# Fitting a nanobody to a TetR-type helical surface

A surface that mixes oily side chains with charged and polar ones poses a double problem: a binder must cover the hydrophobic groups while leaving the polar groups either a partner or access to water. This site, formed by helices and loops, belonged to an Acinetobacter transcriptional regulator containing a TetR C-terminal domain of the Proteobacteria type. All structures and binding outcomes were computed, not measured.

Target sequence: MCQRALSIIYLPEAMKLDRVLFELAAEQSPLTQQFFDASHSRMGNVWCGFFEQAITLNFIQADDPLKQTELIVALMLGTRHHKVLLGLDSVPTTVEIEQMIEQAIELFLLKYQPKF

Starting nanobody: QVQLQESGGGLVQAGGSLRLSCTASGRISRINAMGWFRQAPGKDREFVAAINLIGGGTDNAGSVKGRFTISRDNAKNTVYLQMNSLKPEDTAVYYCAAVGVVFSGGPGLKIYWGQGTQVTVSS

In silico complex, binder last:
Amino acid sequence: MCQRALSIIYLPEAMKLDRVLFELAAEQSPLTQQFFDASHSRMGNVWCGFFEQAITLNFIQADDPLKQTELIVALMLGTRHHKVLLGLDSVPTTVEIEQMIEQAIELFLLKYQPKF
Amino acid sequence: QVQLQESGGGLVQAGGSLRLSCTASGRISRINAMGWFRQAPGKDREFVAAINLIGGGTDNAGSVKGRFTISRDNAKNTVYLQMNSLKPEDTAVYYCAAVGVVFSGGPGLKIYWGQGTQVTVSS
């Protein structure tokens, strides 16, 4: 799911939608929430479902699955995603994406690996 | 694709022992934890035992504590469940599960399940 999520996030169509969302927010448009929900909530549900399952299996420490989702997404995106949206950096290569995911999972599991 | 293969199930008399094995194969970067679960007919799947493959610590369900021991052989990517003092109520399909970093469709964190192995304890 990590590779697929980053692959989707950096698609030209997805970045175009993200830029439109920022324009709507800057205009204080009532459509901002609607666009966010249409584009973001489905992915968040998939991640929360994964963490709920992993907690139930005793494979990670229990916590709020939404907090766990926000953490791993933040670790995967870093500052690079913001710079790419601003046109200040390039879309990461496949090798860079793989390295970013591996580091994000390593850091997440330092926090959330099983206590035993 | 990552695959978990269980073995070692079968029929045994009460008071006897069995050793289950679970071997992970395929394009795996690292397995972080593995565990055993069981499902008796008409019941929900329940936790049996787990091992943290980073630190080697283990956890057992209360119902099997002192009788079952989970262990590992990292050289073979294999986890074992030693089941001693077996009781008829231990009869179930035993499933191996794992969480790890894998290369299926690129690196990611995924949960994998085995196909299950039948354990039957006769009185």
């Amino acid at each position: 799911m990590c590779q697929r999520a980053l692959s989707i996030i950096y698609l030209p169509e997805a970045m175009k939608l993200d830029r439109v969302l920022f324009e709507l927010a800057a205009e204080q448009s009532p459509l901002t929430q609607q666009f966010f929900d249409a584009s973001h909530s489905r992915m968040g549900n998939v991640w929360c479902g994964f963490f709920e399952q992993a907690i139930t299996l005793n494979f990670i420490q229990a916590d709020d699955p939404l907090k766990q989702t926000e953490l791993i997404v933040a670790l995967m995106l870093g500052t690079r995603h913001h710079k790419v949206l601003l046109g200040l950096d390039s879309v990461p290569t496949t090798v860079e994406i793989e390295q970013m995911i591996e580091q994000a999972i390593e850091l997440f599991l330092l926090k959330y690996q099983p206590k035993f | 694709q990552v695959q978990l293969q269980e073995s070692g199930g079968g029929l045994v008399q009460a008071g006897g022992s069995l050793r289950l094995s679970c071997t992970a194969s395929g394009r795996i970067s690292r397995i972080n934890a593995m565990g055993w679960f069981r499902q008796a007919p008409g019941k929900d799947r329940e936790f049996v035992a787990a091992i943290n493959l980073i630190g080697g610590g283990t956890d057992n369900a209360g119902s099997v504590k002192g009788r079952f021991t989970i262990s590992r052989d990292n050289a073979k990517n294999t986890v074992y469940l030693q089941m001693n003092s077996l009781k008829p109520e231990d009869t179930a399909v035993y499933y191996c599960a794992a969480v790890g970093v894998v290369f299926s469709g690129g690196p990611g964190l995924k949960i994998y399940w085995g196909q299950g192995t039948q354990v039957t304890v006769s009185s």

Numbering ran sequentially along each chain, without an antibody scheme.

In the starting model, binder A33, F37, A97 and V99 surrounded target F59, and binder F37, I111 and W113 covered target L57. From CDR2, A50, N52 and D59 met the target's terminal F116, while CDR3 reached across target F50, I101 and I105. Each step was compared with the current lead, initially this design.

## 1. L109R and K110R

With L109R and K110R, the binder likely ranked far below the current lead. In CDR3, L109 had rested on target F50 and I105, while K110 only grazed F50. The variant could not be placed reliably. Burying a charge at binder position 109 was a plausible cause, though neither mutation was tested alone.

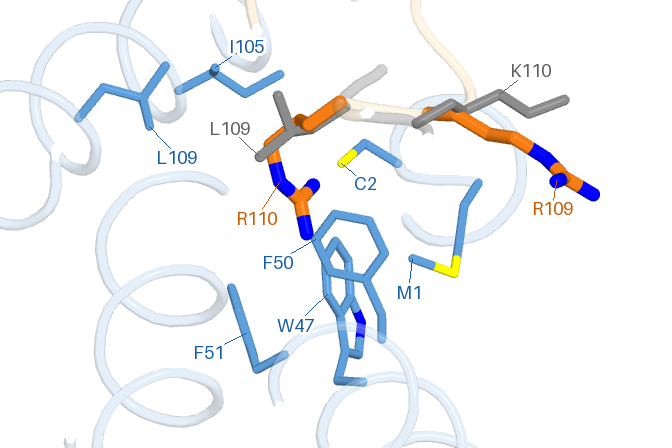
L109R and K110R near target F50, I105 and L109, with old side chains gray, new ones orange and target residues blue. Throughout, dashed lines are the polar contacts of just the one model drawn; only those that persist from model to model count as bonds in the text.

## 2. A97R

Once A97R was introduced, the binder was predicted to bind far more loosely. This CDR3 alanine had touched target F59, and no dependable pose emerged with arginine. A long, charged side chain probably could not fit beside the ring.

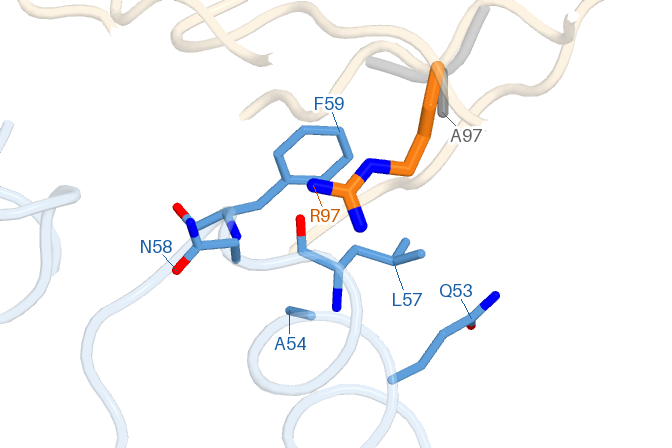
A97R laid onto the earlier pose, near target L57 and F59.

## 3. V101T and I111F

For V101T and I111F, the model expected binding to fall sharply. In CDR3, V101 had brushed target I105, and I111 had nestled among target F50, Q53, A54 and L57. The new pose was uncertain; either threonine's polarity or phenylalanine's bulk could have contributed.

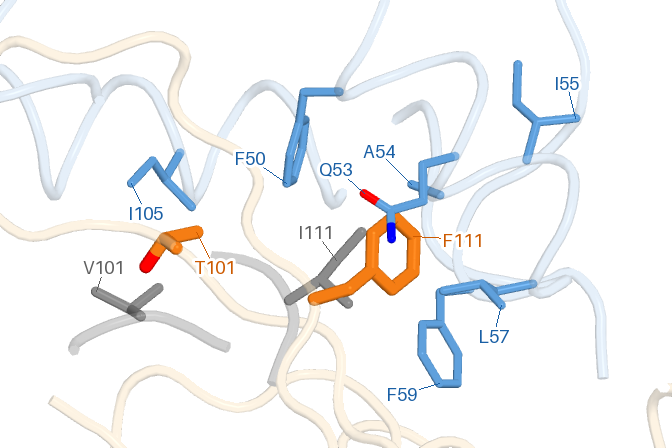
V101T and I111F laid onto the earlier pose, near target F50, L57 and I105.

## 4. P107L

With P107L, the binder likely ranked above the current lead, which it replaced. The CDR3 proline had contacted target E98 and I101. Leucine kept both, reached target Q3 and E102, and hydrogen-bonded to Q3 through its backbone. Proline lacks an amide hydrogen, so replacing it plausibly supplied a donor as well as reach. Binder N52 also gained a hydrogen bond to target Q113.

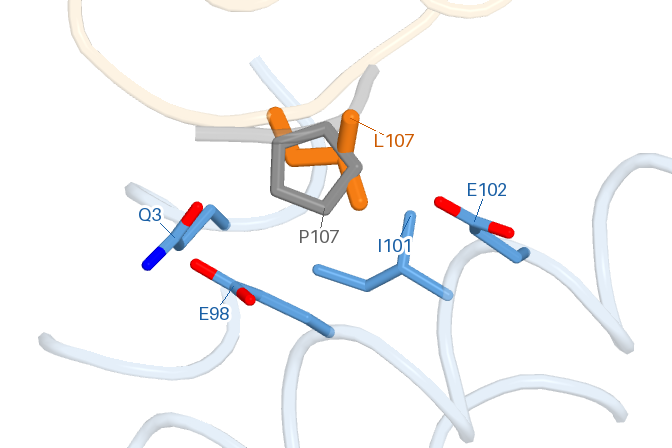
P107L with target Q3, E98, I101 and E102.

## 5. I54T and G57Q

Once I54T and G57Q entered CDR2, predicted binding became much looser. I54 had lain against target L109 and Q113, and G57 had skimmed target F116. Without a trustworthy pose, lost hydrophobic surface and lost glycine flexibility both remained possible explanations.

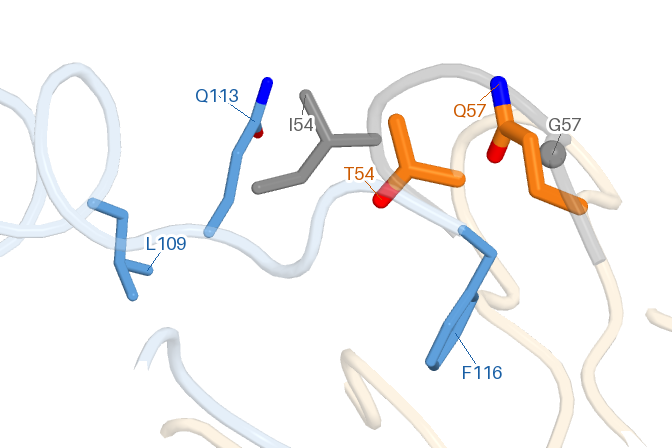
I54T and G57Q near target L109, Q113 and F116.

## 6. A50V and D59I

For A50V and D59I, binding was expected to drop steeply. Both original CDR2 residues had contacted target F116, and D59 had hydrogen-bonded to target N58. No convincing complex emerged. Isoleucine's side chain could not supply that bond, and valine may have crowded the ring.

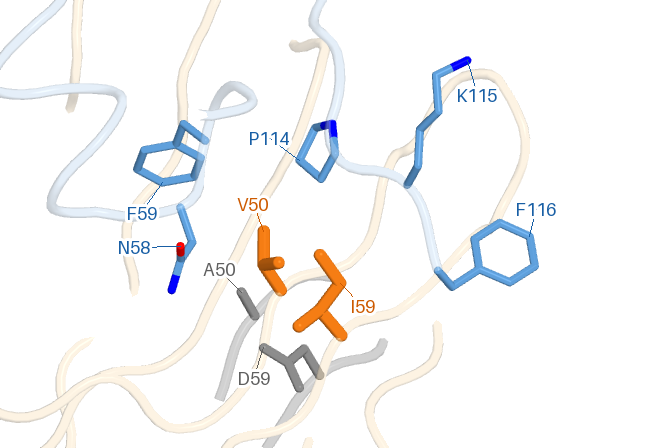
A50V and D59I near target N58 and F116.

## 7. S29D and A50T

With S29D and A50T, the binder likely fell far below the current lead. S29 in CDR1 had just reached target E102, while binder A50 supported target F116. The pose was again unresolved. Repulsion between acids was conceivable, as was crowding by another branched residue at binder position 50.

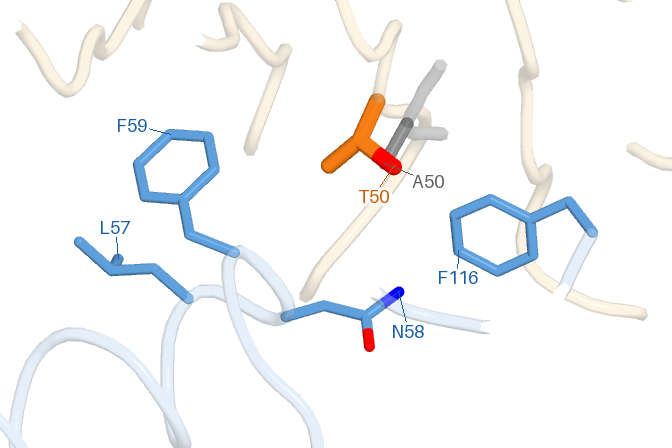
A50T near target F59 and F116.

## 8. G106M

Once G106M was made, the modelled binder held the target more loosely. The CDR3 glycine had scarcely met target Q3, whereas methionine leaned on target R4. The added contact did not explain the decline; perhaps the loop needed glycine's backbone freedom.

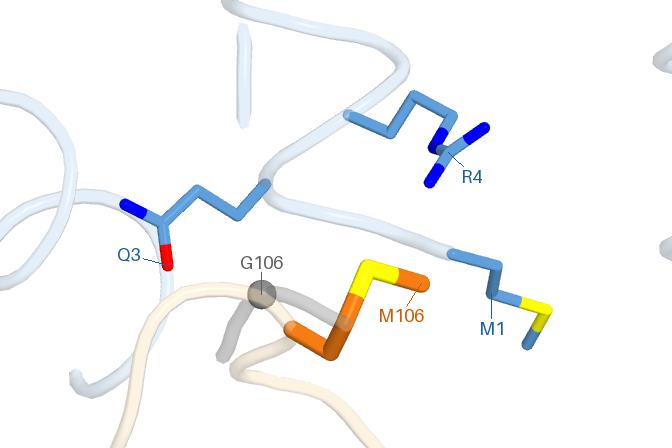
G106M with target M1, Q3 and R4.

## 9. G55D and F103E

For G55D and F103E, the model expected a large fall in binding. CDR2 position 55 stayed marginal to target Q113, and CDR3 position 103 lost its faint contact with target E98. Binder N52 lost hydrogen bonds to target Q113 and the F116 backbone, despite added packing elsewhere. A distorted CDR2 or repulsion from the target's glutamates could have been responsible.

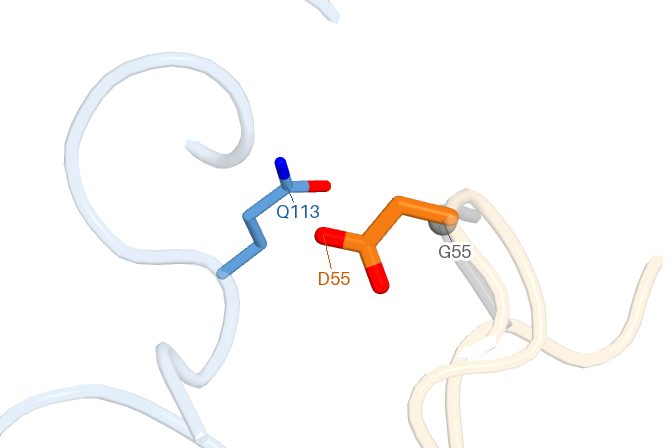
G55D beside target Q113.

## 10. I54R and S104D

With I54R and S104D, the binder likely outranked the current lead, and both mutations were kept. Like isoleucine, R54 lay along target L109 and Q113, but it added a salt bridge to target E106 and a hydrogen bond to Q113. Its aliphatic stem and charged tip seemed suited to this mixed patch. Binder position 104, previously unengaged, gained a backbone hydrogen bond to target Q3, while binder L107 lost its bonding there.

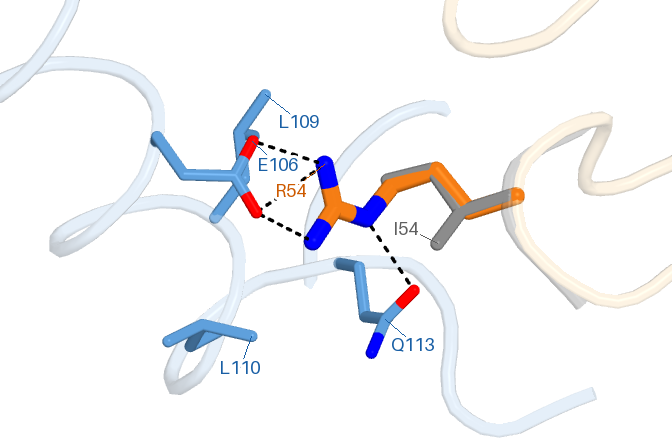
I54R with target E106, L109 and Q113.

## 11. G105Y and I111L

Once G105Y and I111L entered CDR3, predicted binding loosened. Tyrosine gave up glycine's backbone hydrogen bonds to target Q3 and R4, and binder D104 also released Q3. L111 kept isoleucine's contacts and added target F59, so the lost bonds seemed the likelier cause, though this was not isolated.

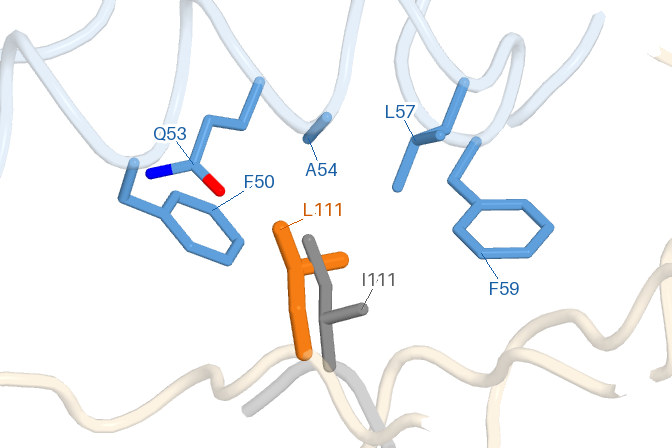
I111L among target F50, Q53, A54, L57 and F59.

## 12. A33I and I51F

For A33I and I51F, binding was expected to fall. CDR1 position 33 kept target F59 and added P114, while CDR2 position 51 remained peripheral to target F116. Binder N52 lost its hydrogen bond to target Q113, suggesting that the extra bulk shifted CDR2.

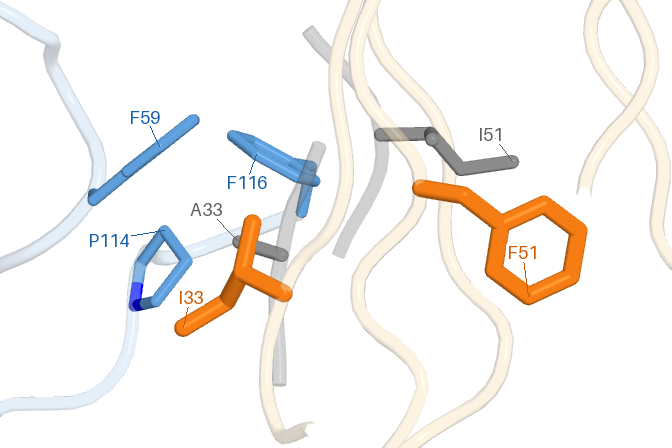
A33I and I51F with target F59, P114 and F116.

## 13. F103Y

With F103Y, the binder likely ranked below the current lead. Since step 10, this CDR3 phenylalanine had covered target E98, I101 and E102. Tyrosine hydrogen-bonded to E102 but left I101, and binder D104 lost its bond to target Q3. The new bond apparently did not repay those losses.

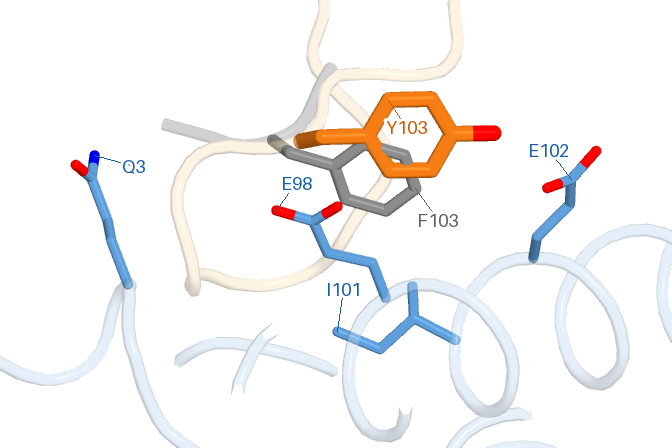
F103Y with target Q3, E98, I101 and E102.

## 14. R54L

Once R54L was made, the binder was predicted to grip more loosely. Leucine still touched target Q113 but lost the hydrogen bond to it, the E106 salt bridge and the contact with target L109. Binder D104 and G105 also lost their backbone bonds to the target. This single change supported a role for arginine itself.

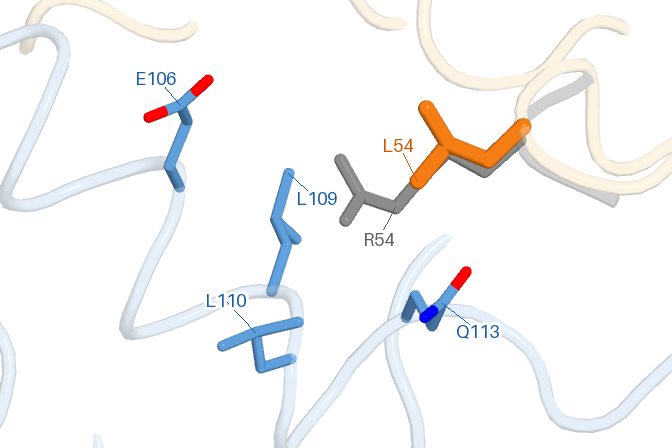
R54L near target E106, L109 and Q113.

## 15. V99L and G105R

For V99L and G105R, the model expected binding to rise, and both CDR3 mutations joined the current lead. Valine had reached only target F59; the longer leucine spanned F50 and F59, plausibly filling hydrophobic space. R105 lost glycine's backbone bonds and sat near the like-charged target R4. However, binder L107 regained backbone bonding to target Q3, and binder S29 bonded to target E102, as binder F103 withdrew. Neither mutation could be credited separately.

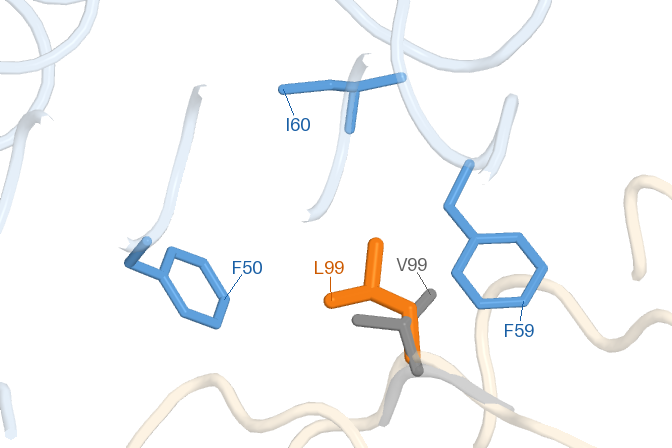
V99L with target F50, F59 and I60.

## 16. F103S and K110H

With F103S and K110H, the binder likely ranked alongside the current lead, which was retained. By now F103 only brushed target E98, and serine made no lasting contact; binder position 110 remained marginal to target F50. Both CDR3 positions seemed tolerant here, although binder S29 lost its hydrogen bond.

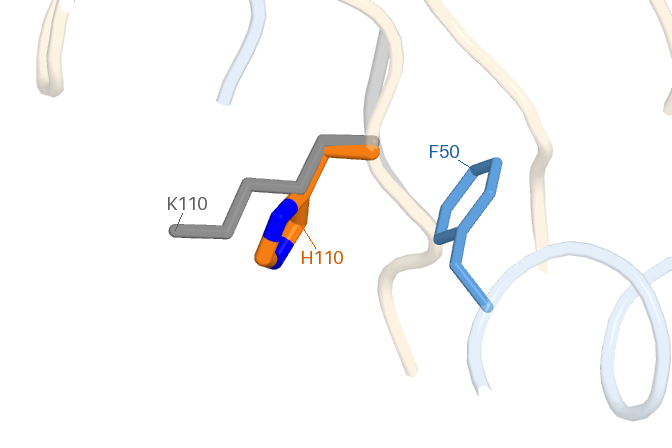
K110H beside target F50.

## 17. N32Y and G106M

Once N32Y and G106M were introduced, modelled binding weakened. In CDR1, tyrosine added target I105 to asparagine's contact with target L109, while M106, like glycine, only skimmed the target's N-terminus. Binder S29 and N52 lost hydrogen bonds to target E102 and Q113, respectively. G106M had already fared poorly alone, leaving tyrosine's effect unclear.

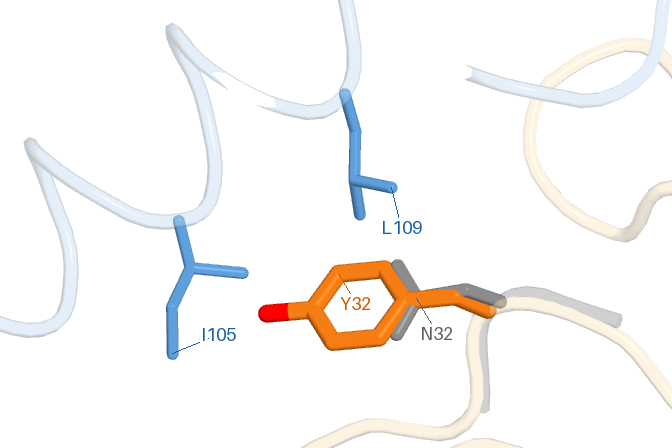
N32Y with target I105 and L109.

## 18. A97L

For A97L, the model expected binding to fall. Leucine kept alanine's contact with target F59 and added L57, but binder F37 lost F59 and binder L99 lost target F50. As with arginine, a larger residue here probably crowded the interface.

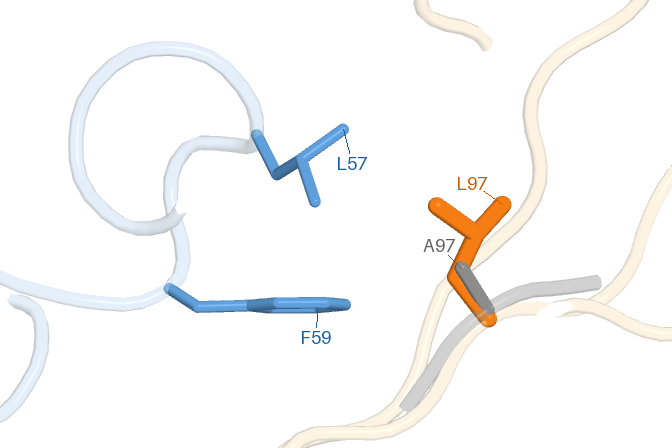
A97L with target L57 and F59.

## What the predictions favored

The best design came from step 15 and carried I54R, V99L, S104D, G105R and P107L. It was predicted to rank far above the start, with a confidently modelled interface.

Final nanobody: QVQLQESGGGLVQAGGSLRLSCTASGRISRINAMGWFRQAPGKDREFVAAINLRGGGTDNAGSVKGRFTISRDNAKNTVYLQMNSLKPEDTAVYYCAALGVVFDRGLGLKIYWGQGTQVTVSS

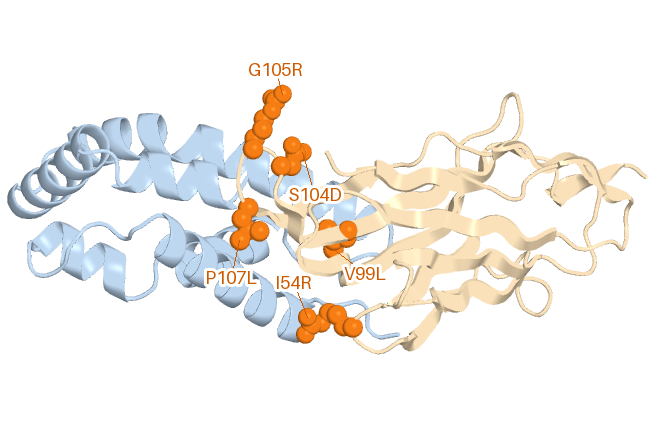
The final complex, with the target pale blue, the binder pale orange and side chains differing from the start as orange spheres.

The predictions favored a closely fitted hydrophobic core over target F50, L57, F59 and I105. The binder supplied aromatic F37 and W113, aliphatic L99, L109 and I111, and a small alanine at 97. Alanine also seemed preferable at binder positions 33 and 50, although these were changed only alongside other mutations.

Around that core, they favored matched polar groups: binder N52 hydrogen-bonding to the target's tail, binder D59 to target N58, and binder R30 and R54 forming salt bridges with the acidic helix. In CDR3, leucine at 107 offered both packing and backbone bonding to target Q3, and glycine was preferred to methionine at 106.

The changes to avoid, by these predictions, were charge in the core, bulk that displaced neighboring residues, and probably acids facing the target's glutamates. An added contact often accompanied weaker predicted binding when existing packing or hydrogen bonds were lost in exchange.